A leucine in a loop of 3-dehydroquinate dehydratase from Ignavibacteria marks the site studied here, offering a hydrophobic side chain beside strands that mix nonpolar and charged residues. The binder is a 94-residue minibinder. All structures and binding outcomes described here are computed, not measured.

Target sequence: MKILVINGPNLNILGKRDKAQYGNLTLEMIESKLSSEFSEDIFSFRQSNSESEICSLIQNSSLFDGILLNPGGYTHTSVAIRDAIEASTIPIIEIHLSNITSREDFRKKQLTSSKTAGYISGFKENSYLAGAYLIKKLFLSKLIEGEK

Starting binder sequence: SNFYRKLLGGAKLTLEEAVKQMKGFLELSDEELDERFKDVSSDEAHQIQDEFVDNMKDIQLEQGLSEEEIKLFNEFTDKFTEYLRKRRAREAAQ

This is the structural model for those sequences.
């Protein structure tokens, strides 16, 4: 399968921030682990701090089989990304490294998550692995339903 | 044939180059395709298809594709997949 992985704002500095919570985890390590664990599948990795670029990536992804989207803080604020997700013809699973239900009231509002196929939060790099597994299951379920 | 060896080596096509290759491929018979791919194995030909498909997905992410270009891509991939299936079947019968 071909899976697009979109990492939103500030994820490009993973490994330099929040070390107490994430240690030295980097996007490169997550990418390597995804490719290693799902060696039969192909991943395209994109990172952007731009709301508009994330919308464009989602809009320009119809040739892919699914998306793993970590929208970062845009989860809580972006109607634009939510609407791009809703318009998508392929399944999108939302990913967060940390448990997003902690601490701040605005972090409890999940604007983008409501339009995804589902979301996975709180398992660091394993949230991505679980998401990849679920993209593959959603694809198989769609084929089975189409036969019926 | 130089185009196919470039793809096996990891070279990337522009959209214009990719469209030209897809249109050219769709015009060829199975016999003409066998001549075009005579210097590559069926596994290498499959890898060429995979590299081309990945190149097109990256092009789509970077600049988008028109409905016409998506339709052309789907026709190309369907024909290429069917050609490889037939080629492998002939090899197995030998």
């Amino acid at each position: 399968m071909k899976i697009l992985v979109i990492n939103g704002p500030n994820l490009n500095i993973l490994g330099k921030r929040d070390k107490a919570q994430y240690g030295n985890l980097t996007l490169e390590m997550i990418e390597s682990k995804l490719s290693s664990e799902f060696s039969e599948d192909i991943f395209s990795f994109r990172q952007s701090n731009s709301e508009s670029e994330i919308c464009s990536l989602i809009q320009n992804s119809s040739l892919f089989d699914g998306i793993l989207l970590n929208p970062g803080g845009y989860t809580h604020t972006s109607v634009a990304i939510r609407d791009a997700i809703e318009a998508s013809t392929i399944p999108i699973i939302e990913i967060h490294l940390s448990n997003i239900t902690s601490r701040e009231d605005f972090r409890k509002k999940q604007l983008t998550s409501s339009k995804t196929a589902g979301y996975i939060s709180g398992f660091k790099e394993n949230s991505y692995l679980a998401g990849a597994y679920l993209i593959k299951k959603l694809f198989l379920s769609k084929l089975i339903e189409g036969e019926k | 044939s130089n185009f196919y060896r470039k793809l096996l080596g990891g070279a990337k096509l522009t959209l214009e180059e990719a469209v030209k290759q897809m249109k050219g491929f769709l015009e060829l018979s199975d016999e003409e395709l066998d001549e075009r791919f005579k210097d590559v194995s069926s596994d290498e030909a499959h890898q060429i298809q995979d590299e081309f498909v990945d190149n097109m997905k990256d092009i789509q992410l970077e600049q988008g594709l028109s409905e016409e270009e998506i339709k052309l891509f789907n026709e190309f991939t369907d024909k290429f997949t069917e050609y490889l299936r037939k080629r492998r079947a002939r090899e197995a019968a030998q």

In the starting model, this leucine, target Leu63, lies against binder Lys57 and Gln60 of helix 4 and Phe73 of helix 5. Binder Asp54 and Asp58 form salt bridges with target Lys2 and Arg46, respectively. Each trial makes one replacement in the template, the best design so far.

In trial 1, the Asp50Lys variant is predicted to far outperform the template in binding. Binder Asp50, in helix 4, has no stable target contact, whereas the lysine rests against target Phe45, plausibly through its long aliphatic stem. The pose shifts: binder His46 gains hydrogen bonds to the backbone of target Ser39 and Asp41, and binder Gln49 meets target Ile42, while binder Lys57 leaves target Lys2 and Leu63. The benefit may therefore come from the whole rearrangement. Lys50 is carried forward.

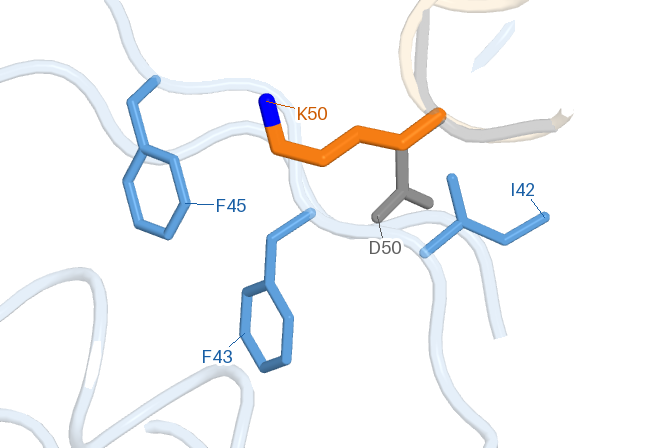
Asp50Lys near target Ile42, Phe43 and Phe45, with the old binder laid onto the new pose, the old side chain gray, the new one orange and target residues blue. Throughout, dashed lines are the polar contacts of just the one model drawn; only those that persist from model to model count as bonds in the text.

For the Asp54Ser variant in trial 2, predicted binding strength shrinks sharply. In the template, this helix 4 aspartate forms a salt bridge with target Arg46 and a hydrogen bond with target Ser44. Serine is shorter and uncharged, and the variant cannot be placed reliably on the target, suggesting that the carboxylate anchors the pose. Asp54 stays.

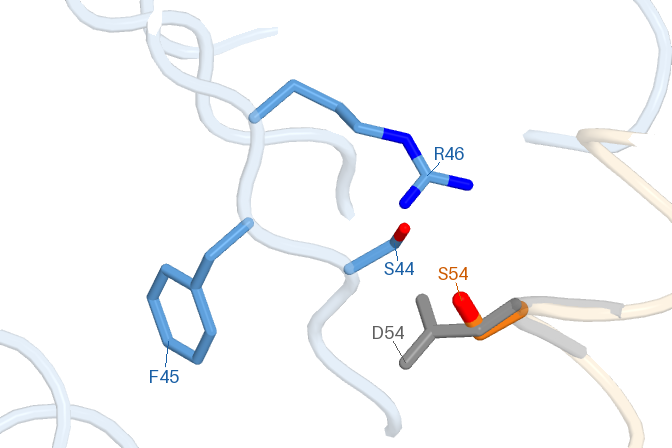
Asp54Ser near target Ser44, Phe45 and Arg46, with the variant laid onto the earlier pose.

With Gln49Tyr in trial 3, the design likely ranks far below the template as a binder. Both glutamine and tyrosine lie against target Ile42 from helix 4, so the contacts do not explain the loss. Gln49 is retained.

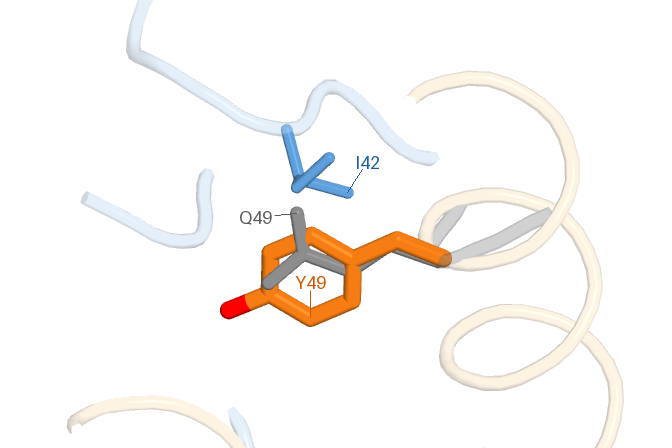
Gln49Tyr beside target Ile42.

Following Met56Leu in trial 4, the target is expected to be bound far worse than by the template. Binder Met56, in helix 4, only grazes target Leu63, yet the variant has no dependable pose. The branched leucine may disturb packing within the binder, although the contacts cannot establish this. Met56 stays.

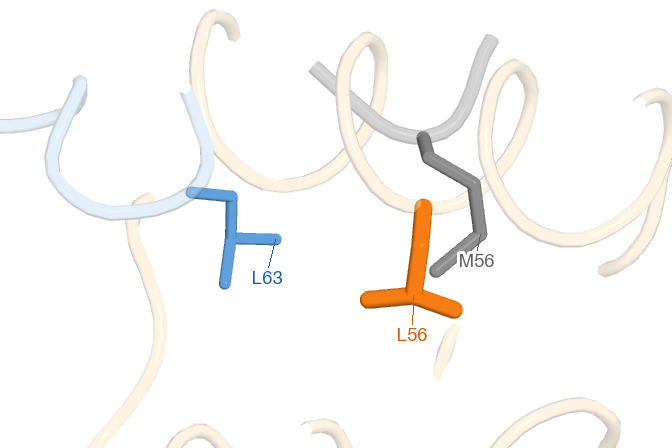
Met56Leu beside target Leu63.

In trial 5, the modelled binding of the His46Lys variant surpasses that of the template. The helix 4 histidine hydrogen-bonds to the backbone of target Ser39 and Asp41 and touches target Ile42. Lysine keeps the hydrogen bonds without the Ile42 contact. Its flexible chain and charged amino group may suit the carbonyl oxygens of this acidic loop better. Lys46 joins the template.

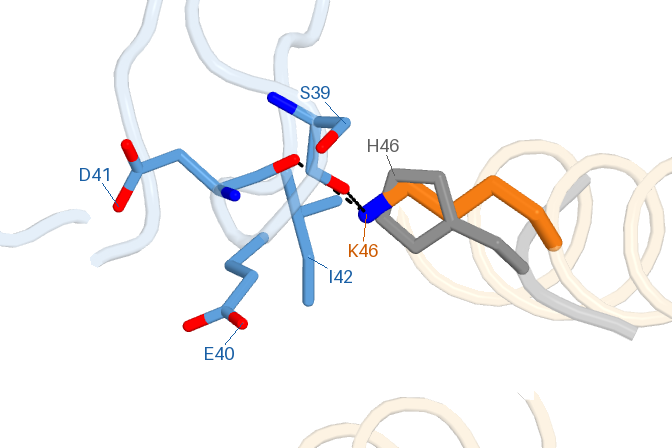
His46Lys beside target Ser39, Glu40, Asp41 and Ile42.

For the Thr77Arg variant in trial 6, computed binding strength falls steeply. Binder Thr77, in helix 5, hydrogen-bonds to target Lys2 and nestles against both Lys2 and Ile42. Arginine finds no lasting contact, perhaps because it is bulky and shares the charge of Lys2. The binder moves, and its Lys46 and Gln49 lose their holds on the target loop and Ile42. Thr77 stays.

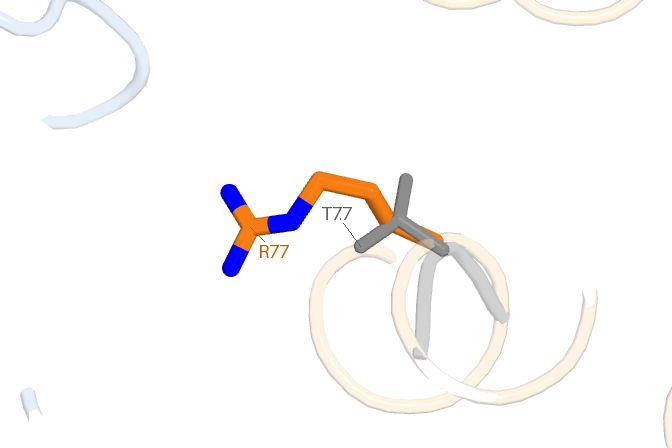
Thr77Arg, with the old binder laid onto the new pose.

With Ile70Leu in trial 7, the design likely ranks alongside the template as a binder. The helix 5 isoleucine contacts target Leu63, and leucine preserves this contact while also reaching target Ser62. The two hydrophobic isomers appear to serve similarly, and the template keeps Ile70.

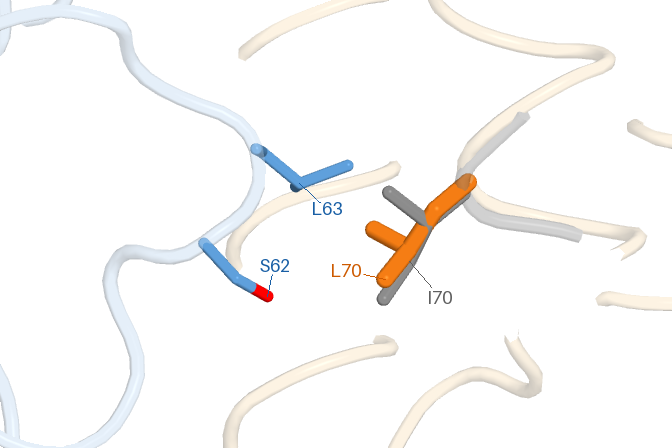
Ile70Leu beside target Ser62 and Leu63.

Following Lys46Thr in trial 8, the target is predicted to be bound less well than by the template. The hydrogen bonds to the backbone of target Ser39 and Asp41 disappear, and threonine makes no consistent contact, probably because it is too short. Binder Lys57 gains a contact with target Leu4, which evidently does not compensate. Lys46 is retained.

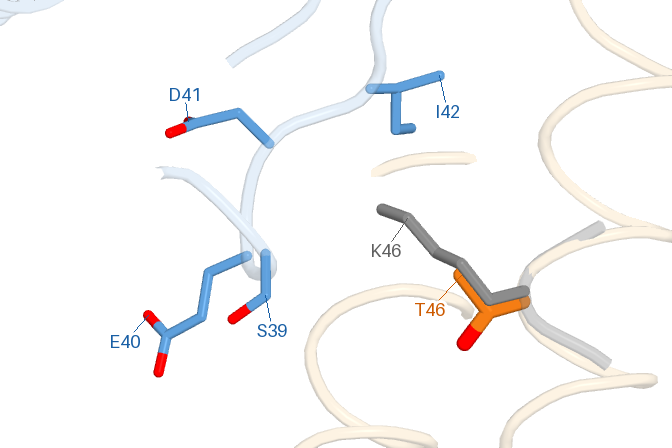
Lys46Thr near target Ser39, Glu40, Asp41 and Ile42.

In trial 9, the Asn74Gln variant greatly underperforms the template in predicted binding. Binder Asn74, in helix 5, hydrogen-bonds to target Lys2. Glutamine carries the same amide one methylene farther out but has no stable partner, suggesting that the bond depends on exact reach. The pose also changes, detaching binder Lys46 from the target loop and binder Gln49 from target Ile42. Asn74 stays.

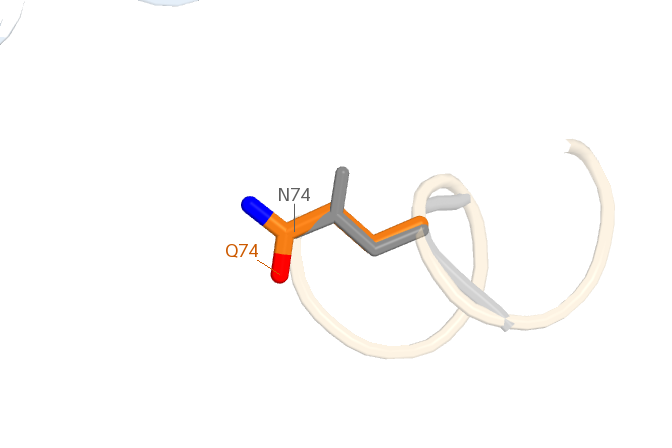
Asn74Gln, with the old binder superimposed on the new pose.

For the Lys46Asn variant in trial 10, expected binding strength drops markedly. Asparagine can donate hydrogen bonds, but it does not maintain those of lysine to the backbone of target Ser39 and Asp41, again pointing to insufficient length. The contacts leave unexplained why it fares worse than threonine. The template is unchanged.

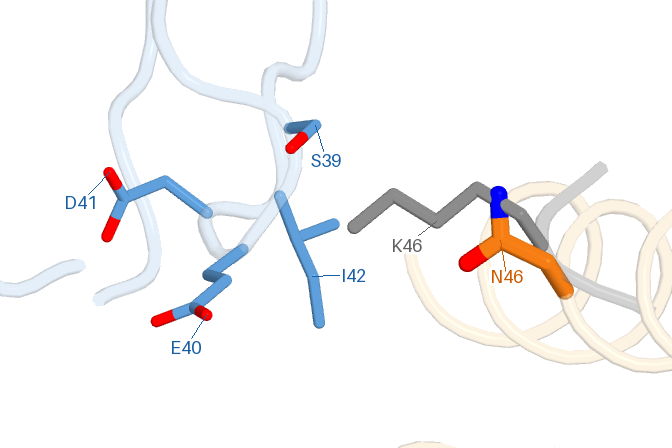
Lys46Asn near target Ser39, Glu40, Asp41 and Ile42.

With Gln49Phe in trial 11, the design likely ranks far beneath the template as a binder. Phenylalanine still meets target Ile42, but binder Thr77 loses that residue, and binder Lys46 trades its bond to the target Asp41 backbone for contact with Ile42. Together with the tyrosine result, this suggests that an aromatic ring fits poorly here. Gln49 stays.

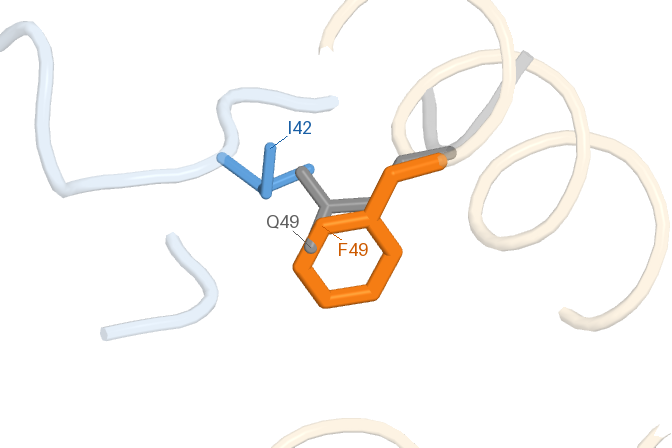
Gln49Phe beside target Ile42.

Following Lys46Tyr in trial 12, the target is expected to be bound worse than by the template. Tyrosine reaches the backbone of target Asp41 but loses the bond to Ser39. Length alone thus seems insufficient, and the flexibility or charge of lysine may also matter. Lys46 remains.

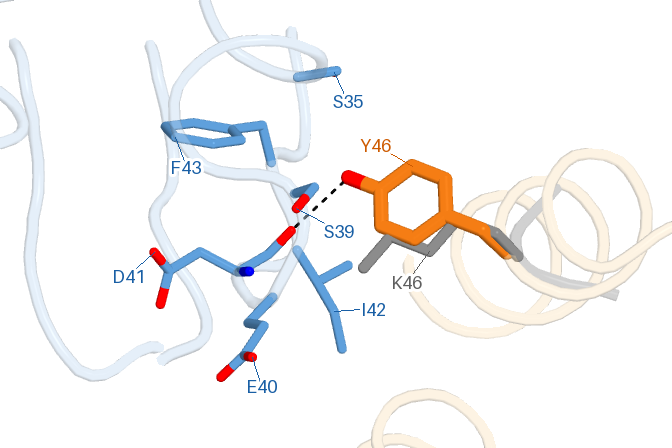
Lys46Tyr near target Ser35 and the segment from Ser39 to Phe43.

In trial 13, the computed binding of the Arg88Trp variant falls far short of the template's. Binder Arg88, in helix 5, makes only glancing contact with target Ser39, and with tryptophan the binder's placement becomes uncertain. Losing a positive charge near the acidic target loop may contribute, but so slight a contact does not explain the result. Arg88 is retained.

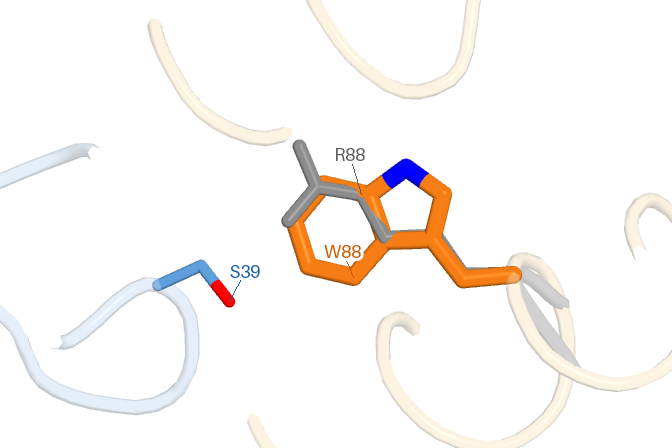
Arg88Trp near target Ser39, with the variant laid onto the earlier pose.

For the Phe73Leu variant in trial 14, predicted binding strength shrinks greatly. The helix 5 phenylalanine spans target Lys2 and Leu63, whereas the smaller leucine reaches only Leu63. The binder shifts and makes new contacts through Lys50 and Lys57, but its Lys46 and Gln49 let go of the target loop and Ile42. The full ring probably helps hold the pose, and Phe73 stays.

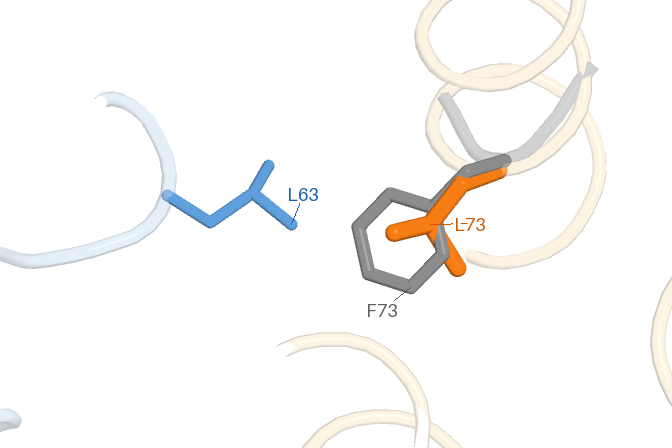
Phe73Leu beside target Leu63, with the old binder laid onto the new pose.

With Lys57Phe in trial 15, the design likely ranks above the template as a binder. The helix 4 lysine lies against target Arg46 and Phe64 and hydrogen-bonds to the backbone of target Leu57 and Asn60. Phenylalanine gives up those bonds and settles among target Leu4, Arg46, Leu57 and Phe64. Filling this largely nonpolar pocket appears to outweigh both that loss and the loss of a hydrogen bond between the binder Asp54 backbone and target Arg46. Phe57 is carried forward.

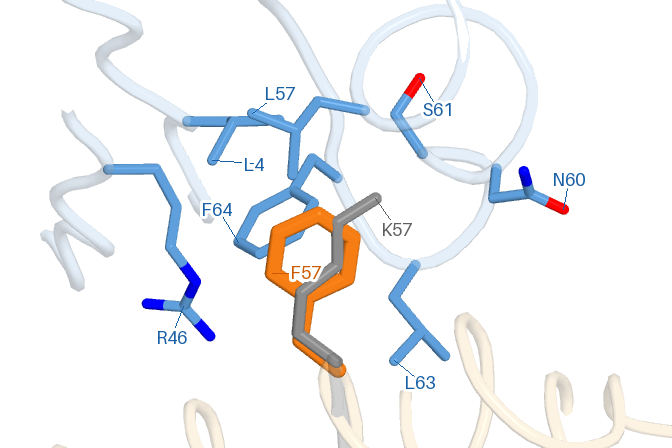
Lys57Phe among target Leu4, Arg46, Leu57, Asn60, Leu63 and Phe64.

The best design combines His46Lys, Asp50Lys and Lys57Phe. It is predicted to bind far better than the starting design, and its interface is modelled with confidence.

Final binder sequence: SNFYRKLLGGAKLTLEEAVKQMKGFLELSDEELDERFKDVSSDEAKQIQKEFVDNMFDIQLEQGLSEEEIKLFNEFTDKFTEYLRKRRAREAAQ

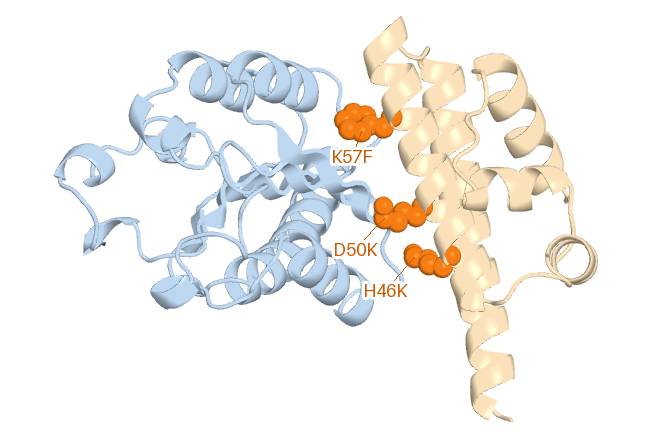
The final complex, with the target pale blue, the binder pale orange and the side chains from His46Lys, Asp50Lys and Lys57Phe as orange spheres.

The predictions favor a binder that engages this target through helices 4 and 5. On helix 4, they favor a long, flexible, positive hydrogen-bond donor at position 46 for the backbone of target Ser39 and Asp41, glutamine at 49 against target Ile42, lysine at 50 against target Phe45, and phenylalanine at 57 in the pocket lined by target Leu4, Leu57 and Phe64. A carboxylate at 54 pairs with target Arg46, as does the untested binder Asp58. On helix 5, they favor isoleucine or leucine at 70 and phenylalanine at 73 around target Leu63, with compact polar side chains, asparagine at 74 and threonine at 77, holding target Lys2. They disfavor short side chains or tyrosine at binder position 46, aromatic rings at 49, serine at 54, leucine at 73 and longer side chains at 74 or 77. They also argue against Met56Leu and Arg88Trp, even though both positions lie at the margin of the interface.